# Editing a minibinder for an Acinetobacter TauD/TfdA-like protein

The starting design is a helical minibinder of 94 residues. Its second and third helices lie across strands and neighbouring loops of the target, a TauD/TfdA-like domain-containing protein from Acinetobacter.

Target sequence: MHGDCLVSSLKDSISSSGFLIIDNVNSMDDVLDITQSLGEIRTLNKKDIQVIQPSTKEKSKSKSLSYFHGFEDFPLHNDTVFWEQPARYIIFYMQEKSNTSTIILDRNEVKRILNIFFNKKPIFLKKKETGISYSFPLLGNSNEYICYDPCYMKPINDDAKLFVQELENSVSKAVPIQWIGNRLVIVDNWYVLHGRKAVDSADFDRKLFRFYRA

Starting design: MSLKEEIEELIEEVEEVMKKYRKTLTKQQRKKLKNRIIFLKESLKIIEEQEKELKEGGESSEERKEWFEEFKEELREVLEEIIEDVREIVKKNQ

In silico complex, binder last:
């Protein structure tokens, strides 16, 4: 394996399946350097990098409240759907090992679903910061990329309900990604969907770093 | 004026804008207006289907009625956004 294939063709390496795993990445500085060619960092909530970990308030209780730890099950979705144009790349990095896994519905499966709905009209109401708007899950000038997050988007017609059902039926085809330590995962947020399996409460102190480029 | 009538009038207004400014609308503006028409027409279909089911169902579920009222509330907010967007597009094409 050529170690520098990432420098000149990182985007090409990602585009094949819609995600890329890079192991033995020892620091956030290395993450920033490796991903630099993907574009400018996009700020979310006034922060360049988000740290996802269980709340310290939850550790003081006799019973874990896994819903509030940020590691709960999430269905397949895209990030930043409330932006006018969602972020192109999601960068995930975890230095420690965790029993929690990320799942990814890869580019081929997403394309299969989009092809089913090519001539249909799946319409959603989408919550934005400034109010409610409508959306189609097929965005872009060519209808070639996907924009869907069930936390922000409510299906309003039969085609949208069928689209959600097709995604739910496809969860078993998603690729699990384990967090084995010093692992960097880059997700093409325009061409794949990702989700998360339930958090093991024993992982309370583990930090998942996330940021967006382009 | 009823919500259904408001939607019907807005569809006609968008169609008139697309006709009047056919030569000056950008490709992106035209696509946005076409998508607005699609959404508005689907919204009419939803309203008609829900009204029919509420009339024909002897006993409608509380959940269906509550969903429909919430949908109409949300729809009015989207209609105001569409009206504003159409006005902005008209201004840019004058």
């Amino acid at each position: 394996m050529h170690g520098d294939c990432l420098v000149s063709s990182l985007k090409d390496s990602i585009s094949s399946s819609g995600f890329l795993i890079i192991d033995n990445v020892n620091s956030m500085d290395d993450v920033l350097d490796i991903t630099q060619s993907l574009g400018e960092i996009r700020t979310l909530n006034k922060k360049d990098i988000q740290v996802i970990q269980p709340s310290t308030k939850e550790k003081s209780k006799s019973k874990s409240l896994s819903y509030f730890h940020g590691f709960e099950d999430f269905p397949l979705h895209n990030d930043t759907v409330f932006w006018e144009q969602p972020a192109r790349y999601i960068i995930f990095y975890m230095q420690e090992k965790s029993n929690t896994s990320t799942i990814i519905l890869d580019r081929n499966e997403v394309k299969r679903i989009l092809n089913i709905f090519f001539n249909k009209k799946p319409i959603f109401l989408k919550k934005k910061e400034t109010g409610i708007s409508y959306s189609f899950p097929l965005l872009g000038n060519s209808n070639e990329y996907i924009c869907y997050d069930p936390c922000y988007m409510k299906p309003i017609n039969d085609d949208a309900k069928l689209f959600v059902q097709e995604l739910e039926n496809s969860v078993s085809k998603a690729v699990p990604i384990q967090w084995i330590g010093n692992r960097l995962v880059i997700v093409d947020n325009w061409y794949v969907l990702h989700g998360r399996k339930a958090v093991d409460s024993a992982d309370f102190d583990r930090k998942l770093f996330r940021f967006y480029r382009a | 004026m009823s919500l259904k009538e408001e939607i019907e009038e807005l569809i006609e207004e968008v169609e008139e804008v697309m006709k009047k400014y056919r030569k000056t609308l950008t490709k992106q503006q035209r696509k946005k207006l076409k998508n607005r028409i699609i959404f508005l027409k689907e919204s009419l279909k939803i309203i008609e289907e829900q009204e029919k089911e509420l009339k024909e169902g002897g006993e409608s579920s509380e959940e269906r009625k509550e969903w429909f009222e919430e949908f109409k509330e949300e729809l009015r907010e989207v209609l105001e956004e569409i009206i504003e967007d159409v006005r902005e597009i008209v201004k840019k094409n004058q």

The binder's helix 2 runs past target Phe136, Tyr134, Ile123 and Asn157, while helix 3 covers target Leu125 and Ile132 and reaches Lys128 and Lys154. All structures here are computed, and each edit's effect is inferred from a prediction of the interface, not measured.

Each trial edits the reference, meaning the best design so far, and is compared with it.

## Trial 1

Binder Trp67, on helix 3, rests against target Lys154. What does W67Y do?

It is predicted to be neutral, so the starting design remains the reference. The smaller tyrosine has no lasting contact with the target, which suggests that the tryptophan's contact contributes little.

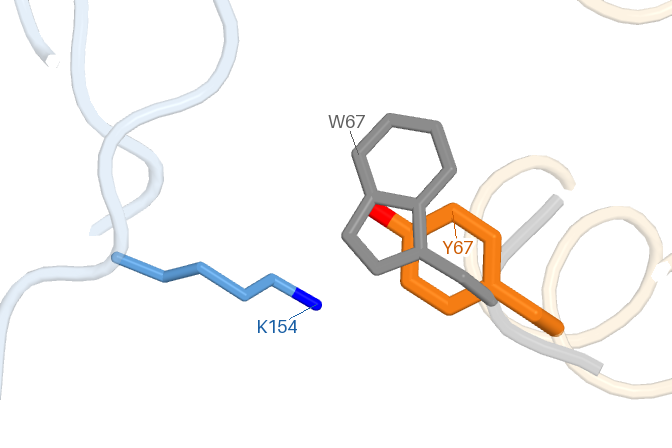
W67Y beside target Lys154, with the old side chain in gray, the new one in orange and the target residue in blue. Only one of the repeated predictions is pictured each time, with dashes for its possible hydrogen bonds; the description keeps to bonds found in a majority of the models.

## Trial 2

One turn along, binder Phe71 lies against target Leu125 and Ile156. How does F71S fare?

The variant is predicted to bind far worse and is dropped. It cannot be placed reliably on the target, so its contacts are unknown. A small, polar serine probably cannot cover the hydrophobic patch as the ring does.

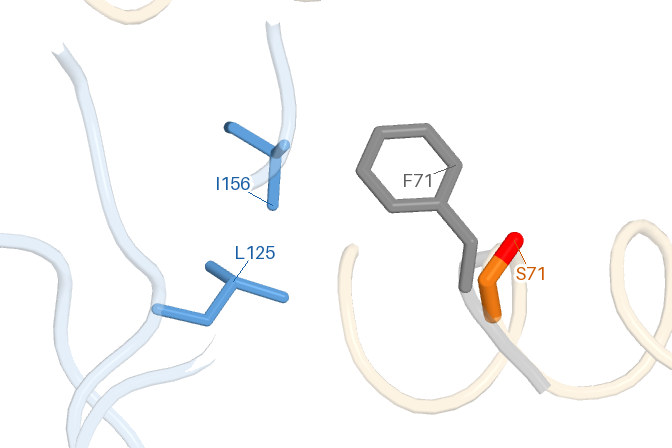
F71S, overlaid on the reference's pose, with target Leu125 and Ile156.

## Trial 3

Binder Ile46, on helix 2, meets target Ile156 and Asn157. What follows from I46V?

This design is a better predicted binder and becomes the reference. Valine, one carbon smaller, only grazes target Ile156. It may fit more easily against this loop, though the contacts alone do not explain the gain.

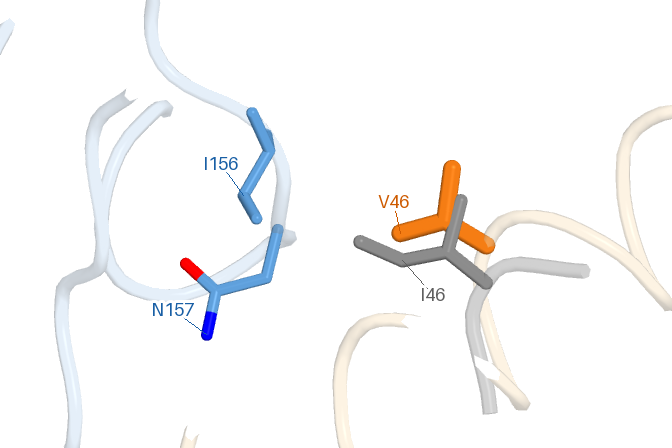
I46V with target Ile156 and Asn157.

## Trial 4

Binder Glu49, on helix 2, sits near target Asp158, which is also negatively charged. What is the effect of E49K?

The edit is predicted to be beneficial and is carried forward. Lys49 forms a salt bridge with target Asp158. Turning repulsion into attraction likely outweighs the losses elsewhere: binder Lys31's hydrogen bond to the backbone of target Gly140, and binder Phe39's contact with target Ile156.

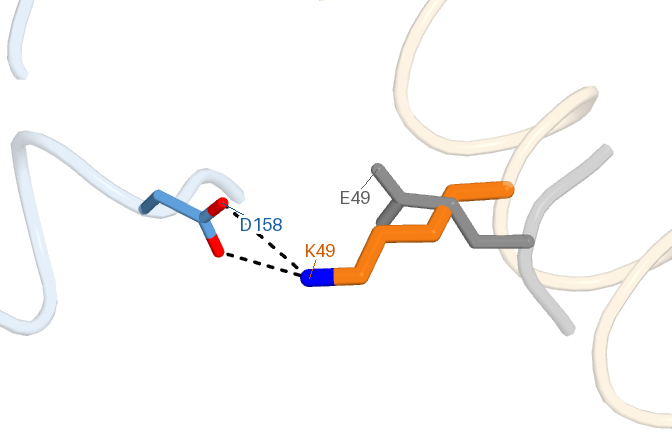
E49K with target Asp158.

## Trial 5

Binder Glu74, on helix 3, lies along target Leu125 and Ile132 and forms a salt bridge with target Lys154. How does E74Y compare?

It is a far poorer predicted binder, and Glu74 stays. Tyrosine touches target Leu125, Lys127 and Lys154, and binder Phe39 regains target Ile156. An uncharged ring cannot keep the salt bridge, however, which is the likely cost.

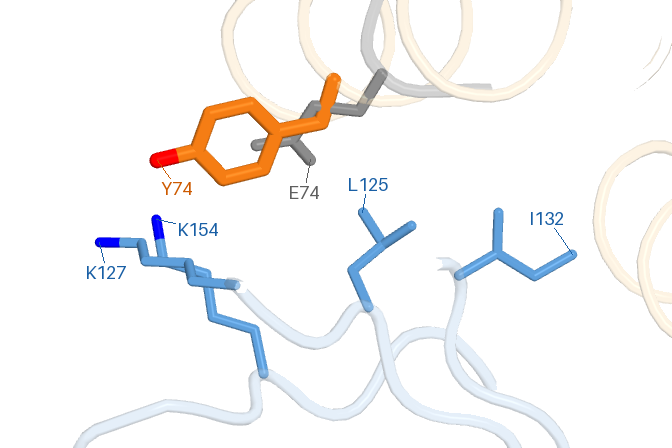
E74Y with target Leu125, Lys127, Ile132 and Lys154.

## Trial 6

Binder Asn35, on helix 2, leans on target Phe136. Does N35Q change anything?

Predicted binding is about the same, and the reference stands. Glutamine meets the same ring, so lengthening the amide side chain seems to add nothing.

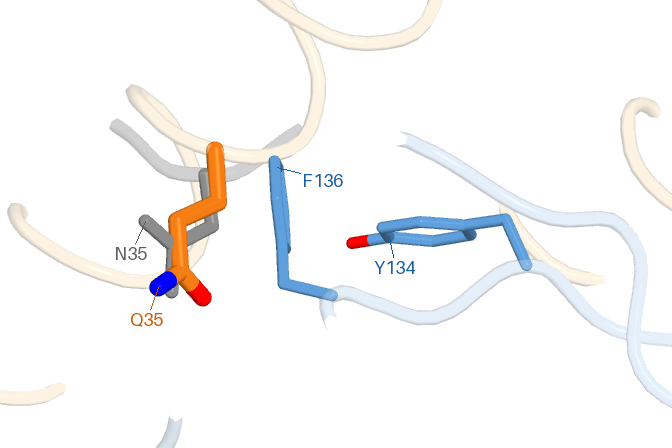
N35Q with target Tyr134 and Phe136.

## Trial 7

Binder Asn35 contacts target Phe136, while binder Ser43, also on helix 2, just brushes target Ile156. What comes of N35Y/S43M?

The pair is predicted to be strongly deleterious and is discarded. Tyr35 meets target Leu139 instead of Phe136, and Met43 presses on target Ile156. Binder Trp67 gains contact with target Lys154, but binder Phe39 loses target Leu125, binder Glu42 loses target Lys121, and binder Glu81's salt bridge to target Lys128 breaks. The added bulk may shift the whole binder, although neither edit can be blamed alone.

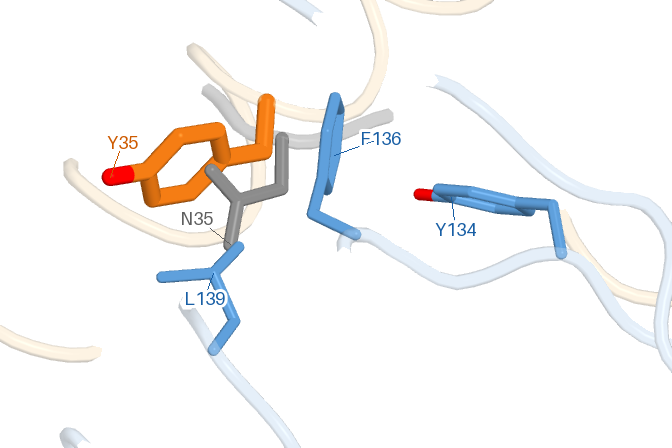
N35Y with target Tyr134, Phe136 and Leu139.

## Trial 8

Binder Glu74 touches target Leu125 and Ile132 and pairs with target Lys154. What happens with the flexible, nonpolar side chain of E74M?

The design is predicted to bind much worse, so the reference is unchanged. Methionine keeps the same neighbours, and binder Phe39 again picks up target Ile156. With the packing preserved, the missing charge is the likeliest explanation.

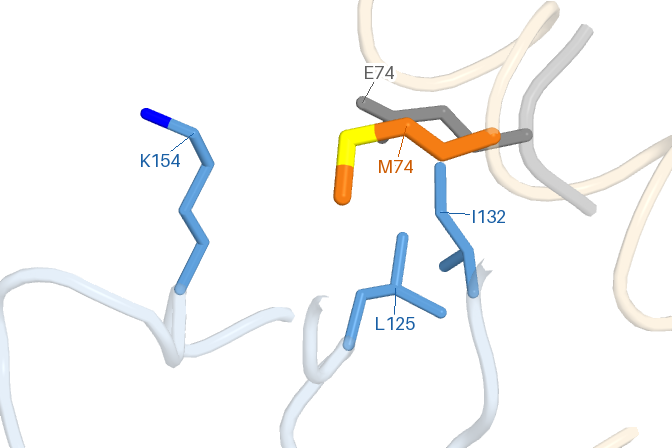
E74M with target Leu125, Ile132 and Lys154.

## Trial 9

Binder Arg36, on helix 2, lies against target Tyr134 and hydrogen-bonds to it. How does R36M fare?

It is predicted to bind better and becomes the reference. Met36 makes only glancing contact with the tyrosine, while binder Glu81 gains contact with target Ser133. Removing a long, charged side chain may let helix 3 settle closer, but the contacts offer no clear explanation.

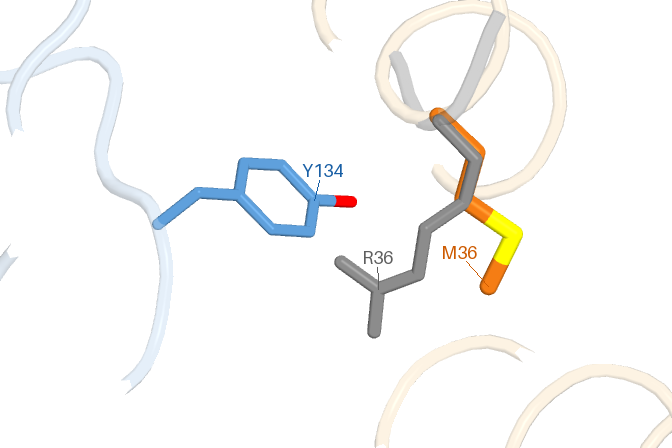
R36M with target Tyr134.

## Trial 10

Binder Asn35 touches target Phe136, and binder Phe39, in the middle of helix 2, sits among target Ile123, Leu125 and Tyr134. What does N35F/F39W do?

The result is a better predicted binder, and both edits enter the reference. Phe35 rests on target Phe136. Trp39 covers target Ile123, Leu125, Tyr134 and Ile156 and hydrogen-bonds to the target backbone at Phe124 and Ser135. Target Tyr134 also gains contact with binder Glu81 and a hydrogen bond with binder Asp85.

Tryptophan plausibly suits this site because its broad ring covers hydrophobic side chains while its NH can reach exposed backbone. Pairing aromatic rings at position 35 may also help, and this trial cannot divide the credit.

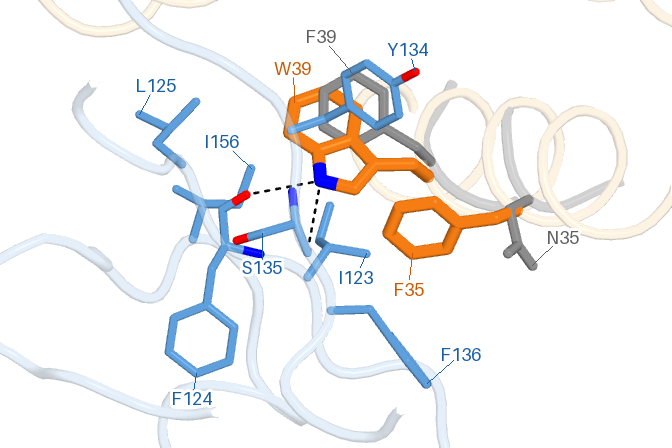
N35F/F39W with target Ile123, Phe124, Leu125, Tyr134, Ser135, Phe136 and Ile156.

## Trial 11

In this reference, binder Glu74 still meets target Leu125 and Ile132 and bridges to target Lys154. What about E74F?

The edit is predicted to be deleterious and is not kept. Phenylalanine retains the hydrophobic neighbours but loses the lysine. As with tyrosine and methionine, packing apparently cannot replace the salt bridge.

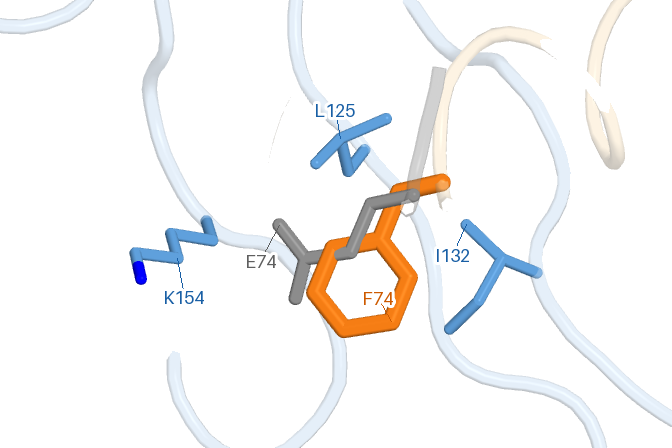
E74F with target Leu125, Ile132 and Lys154.

## Trial 12

Binder Glu42, on helix 2, lies against target Lys121 and Ile123 and hydrogen-bonds to target Asn157. What follows from E42L?

This variant is a much poorer predicted binder, so Glu42 remains. No dependable bound arrangement emerges. Leucine can neither accept the hydrogen bond nor complement the nearby lysine's charge, and either loss could matter.

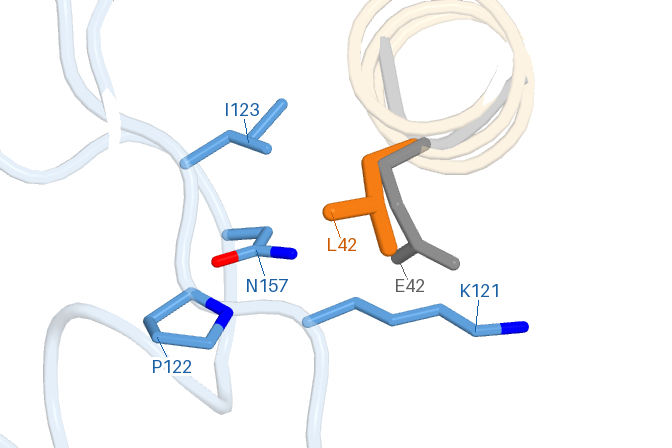
E42L, overlaid on the reference's pose, with target Lys121, Pro122, Ile123 and Asn157.

## Trial 13

Binder Lys4, on helix 1, has no persistent contact with the target. How does K4I compare?

It is predicted to bind about as well, and the reference holds. Isoleucine also stays clear of the target, probably explaining the lack of effect.

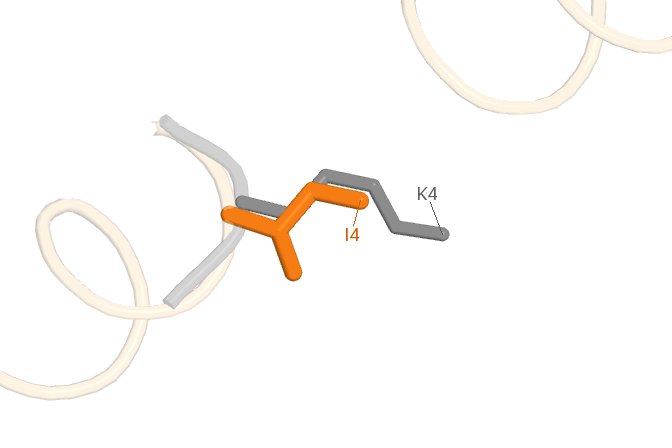
K4I, with no target residue near enough to be drawn.

## Trial 14

Binder Met36 now rests on target Tyr134, and binder Ser43 lightly touches target Ile123. What is the effect of M36W/S43W?

The design is predicted to bind far worse and is set aside. Its position on the target is uncertain, perhaps because the large rings crowd the interface. Trial 7 also enlarges residue 43, which hints at limited room there, but neither trial isolates that edit.

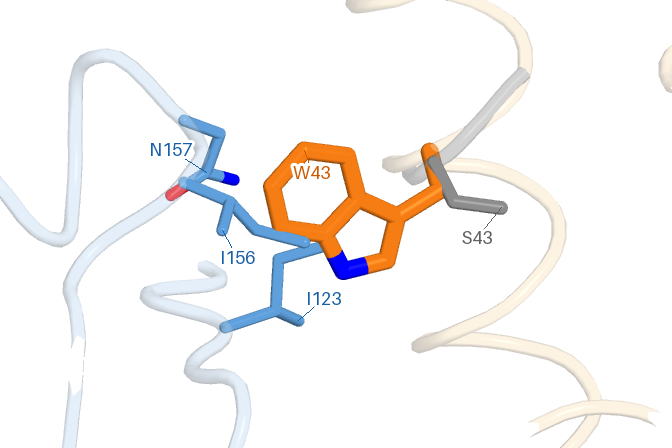
S43W, overlaid on the reference's pose, with target Ile123, Ile156 and Asn157.

## Trial 15

Binder Gln28, early in helix 2, skims target Glu84. What does Q28D do?

The edit is predicted to be neutral and is not adopted. Asp28 makes no stable target contact, so the shorter side chain probably keeps its negative charge far enough from the glutamate to matter little.

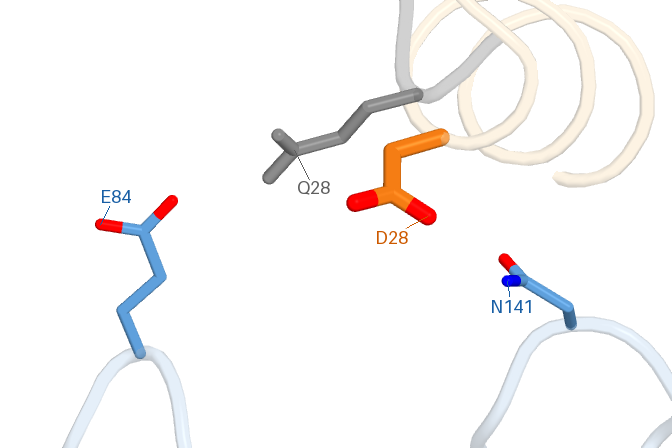
Q28D with target Glu84 and Asn141.

## Trial 16

Binder Leu54, late in helix 2, does not consistently touch the target. What comes of L54M?

Predicted binding hardly moves, and Leu54 stays. Methionine finds no target partner either, as seems reasonable for a conservative swap outside the interface.

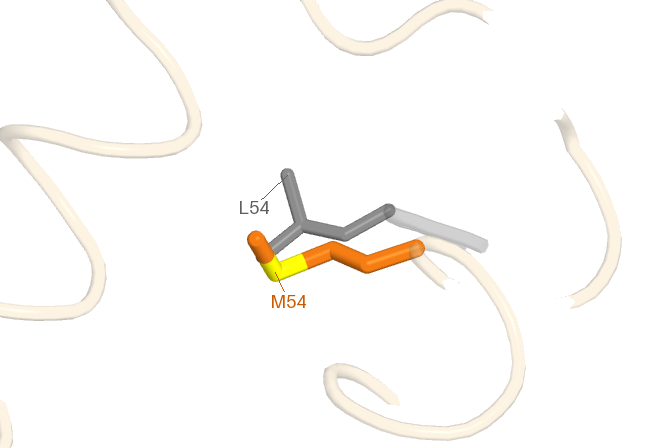
L54M, with no target residue close enough to show.

## Trial 17

Binder Trp39 contacts target Ile123, Leu125, Tyr134 and Ile156 and hydrogen-bonds to the target backbone. How does W39M fare?

It is a far poorer predicted binder, and Trp39 is retained. Methionine reaches only target Ile123 and Tyr134, with no backbone hydrogen bonds.

Contacts shift elsewhere too. Binder Lys31, Met36 and Glu74 lose target Gly140, Tyr134 and Leu125, respectively. Binder Glu42 and Glu70 gain salt bridges to target Lys121 and Lys154, and binder Ser43 hydrogen-bonds to target Tyr134. These polar gains apparently cannot make up for the tryptophan's coverage and hydrogen bonding.

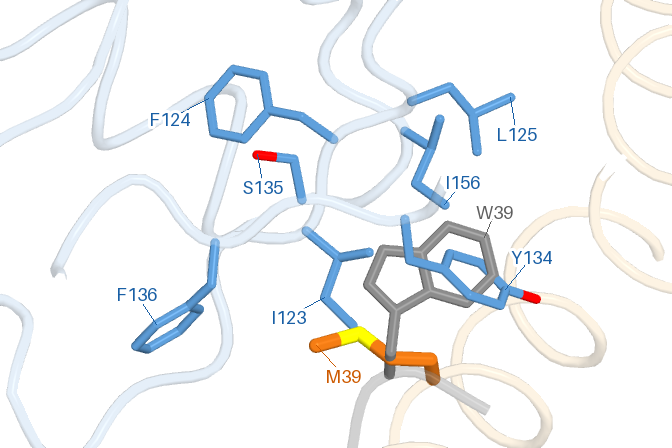
W39M with target Ile123, Phe124, Leu125, Tyr134, Ser135, Phe136 and Ile156.

## Trial 18

On helix 2, binder Ile38 leans on target Lys121, while binder Glu51 has no regular target partner. What happens with I38T/E51D?

Together the edits are predicted to be neutral, and neither is kept. Thr38 still meets the lysine and Asp51 remains off the interface, so the contacts that matter appear undisturbed.

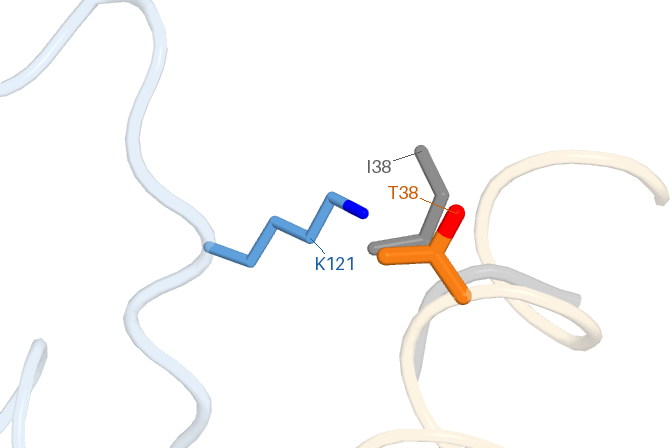
I38T with target Lys121.

## The final design

The best design overall comes from trial 10 and carries N35F/R36M/F39W/I46V/E49K. It is predicted to bind far better than the starting design, and its interface is modelled with confidence.

Final sequence: MSLKEEIEELIEEVEEVMKKYRKTLTKQQRKKLKFMIIWLKESLKVIEKQEKELKEGGESSEERKEWFEEFKEELREVLEEIIEDVREIVKKNQ

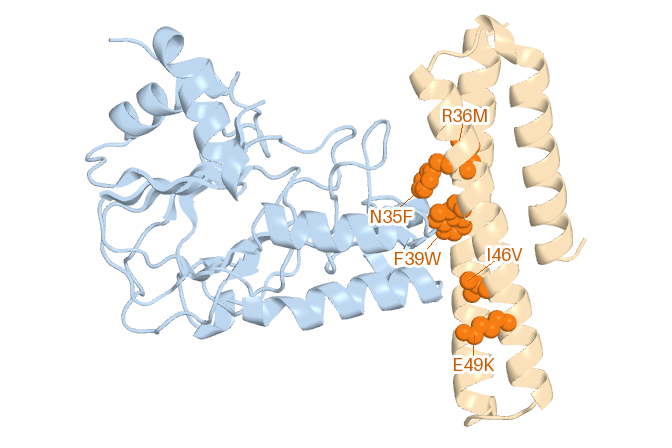
The whole final complex, with the target in pale blue, the binder in pale orange and the side chains that differ from the start as orange spheres.

## What this target wants from a binder

The predictions favor an aromatic centre. Binder position 39 does best with tryptophan, which covers the hydrophobic strand surface and hydrogen-bonds to its backbone, while binder Phe71 covers target Leu125 and Ile156 from the neighbouring helix. Phenylalanine at binder position 35 fits against target Phe136, though its separate contribution is untested.

Around that centre, they favor matched charges and hydrogen bonds: binder Glu74 with target Lys154, binder Lys49 with target Asp158, and binder Glu42 with target Asn157. They also prefer methionine to arginine at binder position 36, and valine to isoleucine at 46. The edits tried at binder positions 4, 28, 38, 51, 54 and 67 make little predicted difference.

The predictions argue against shrinking the binder's rings at 39 or 71, trading its glutamates at 42 or 74 for hydrophobic side chains, and facing target Asp158 with an acid. Bulk at binder position 43 is also suspect, although that evidence comes only from paired edits.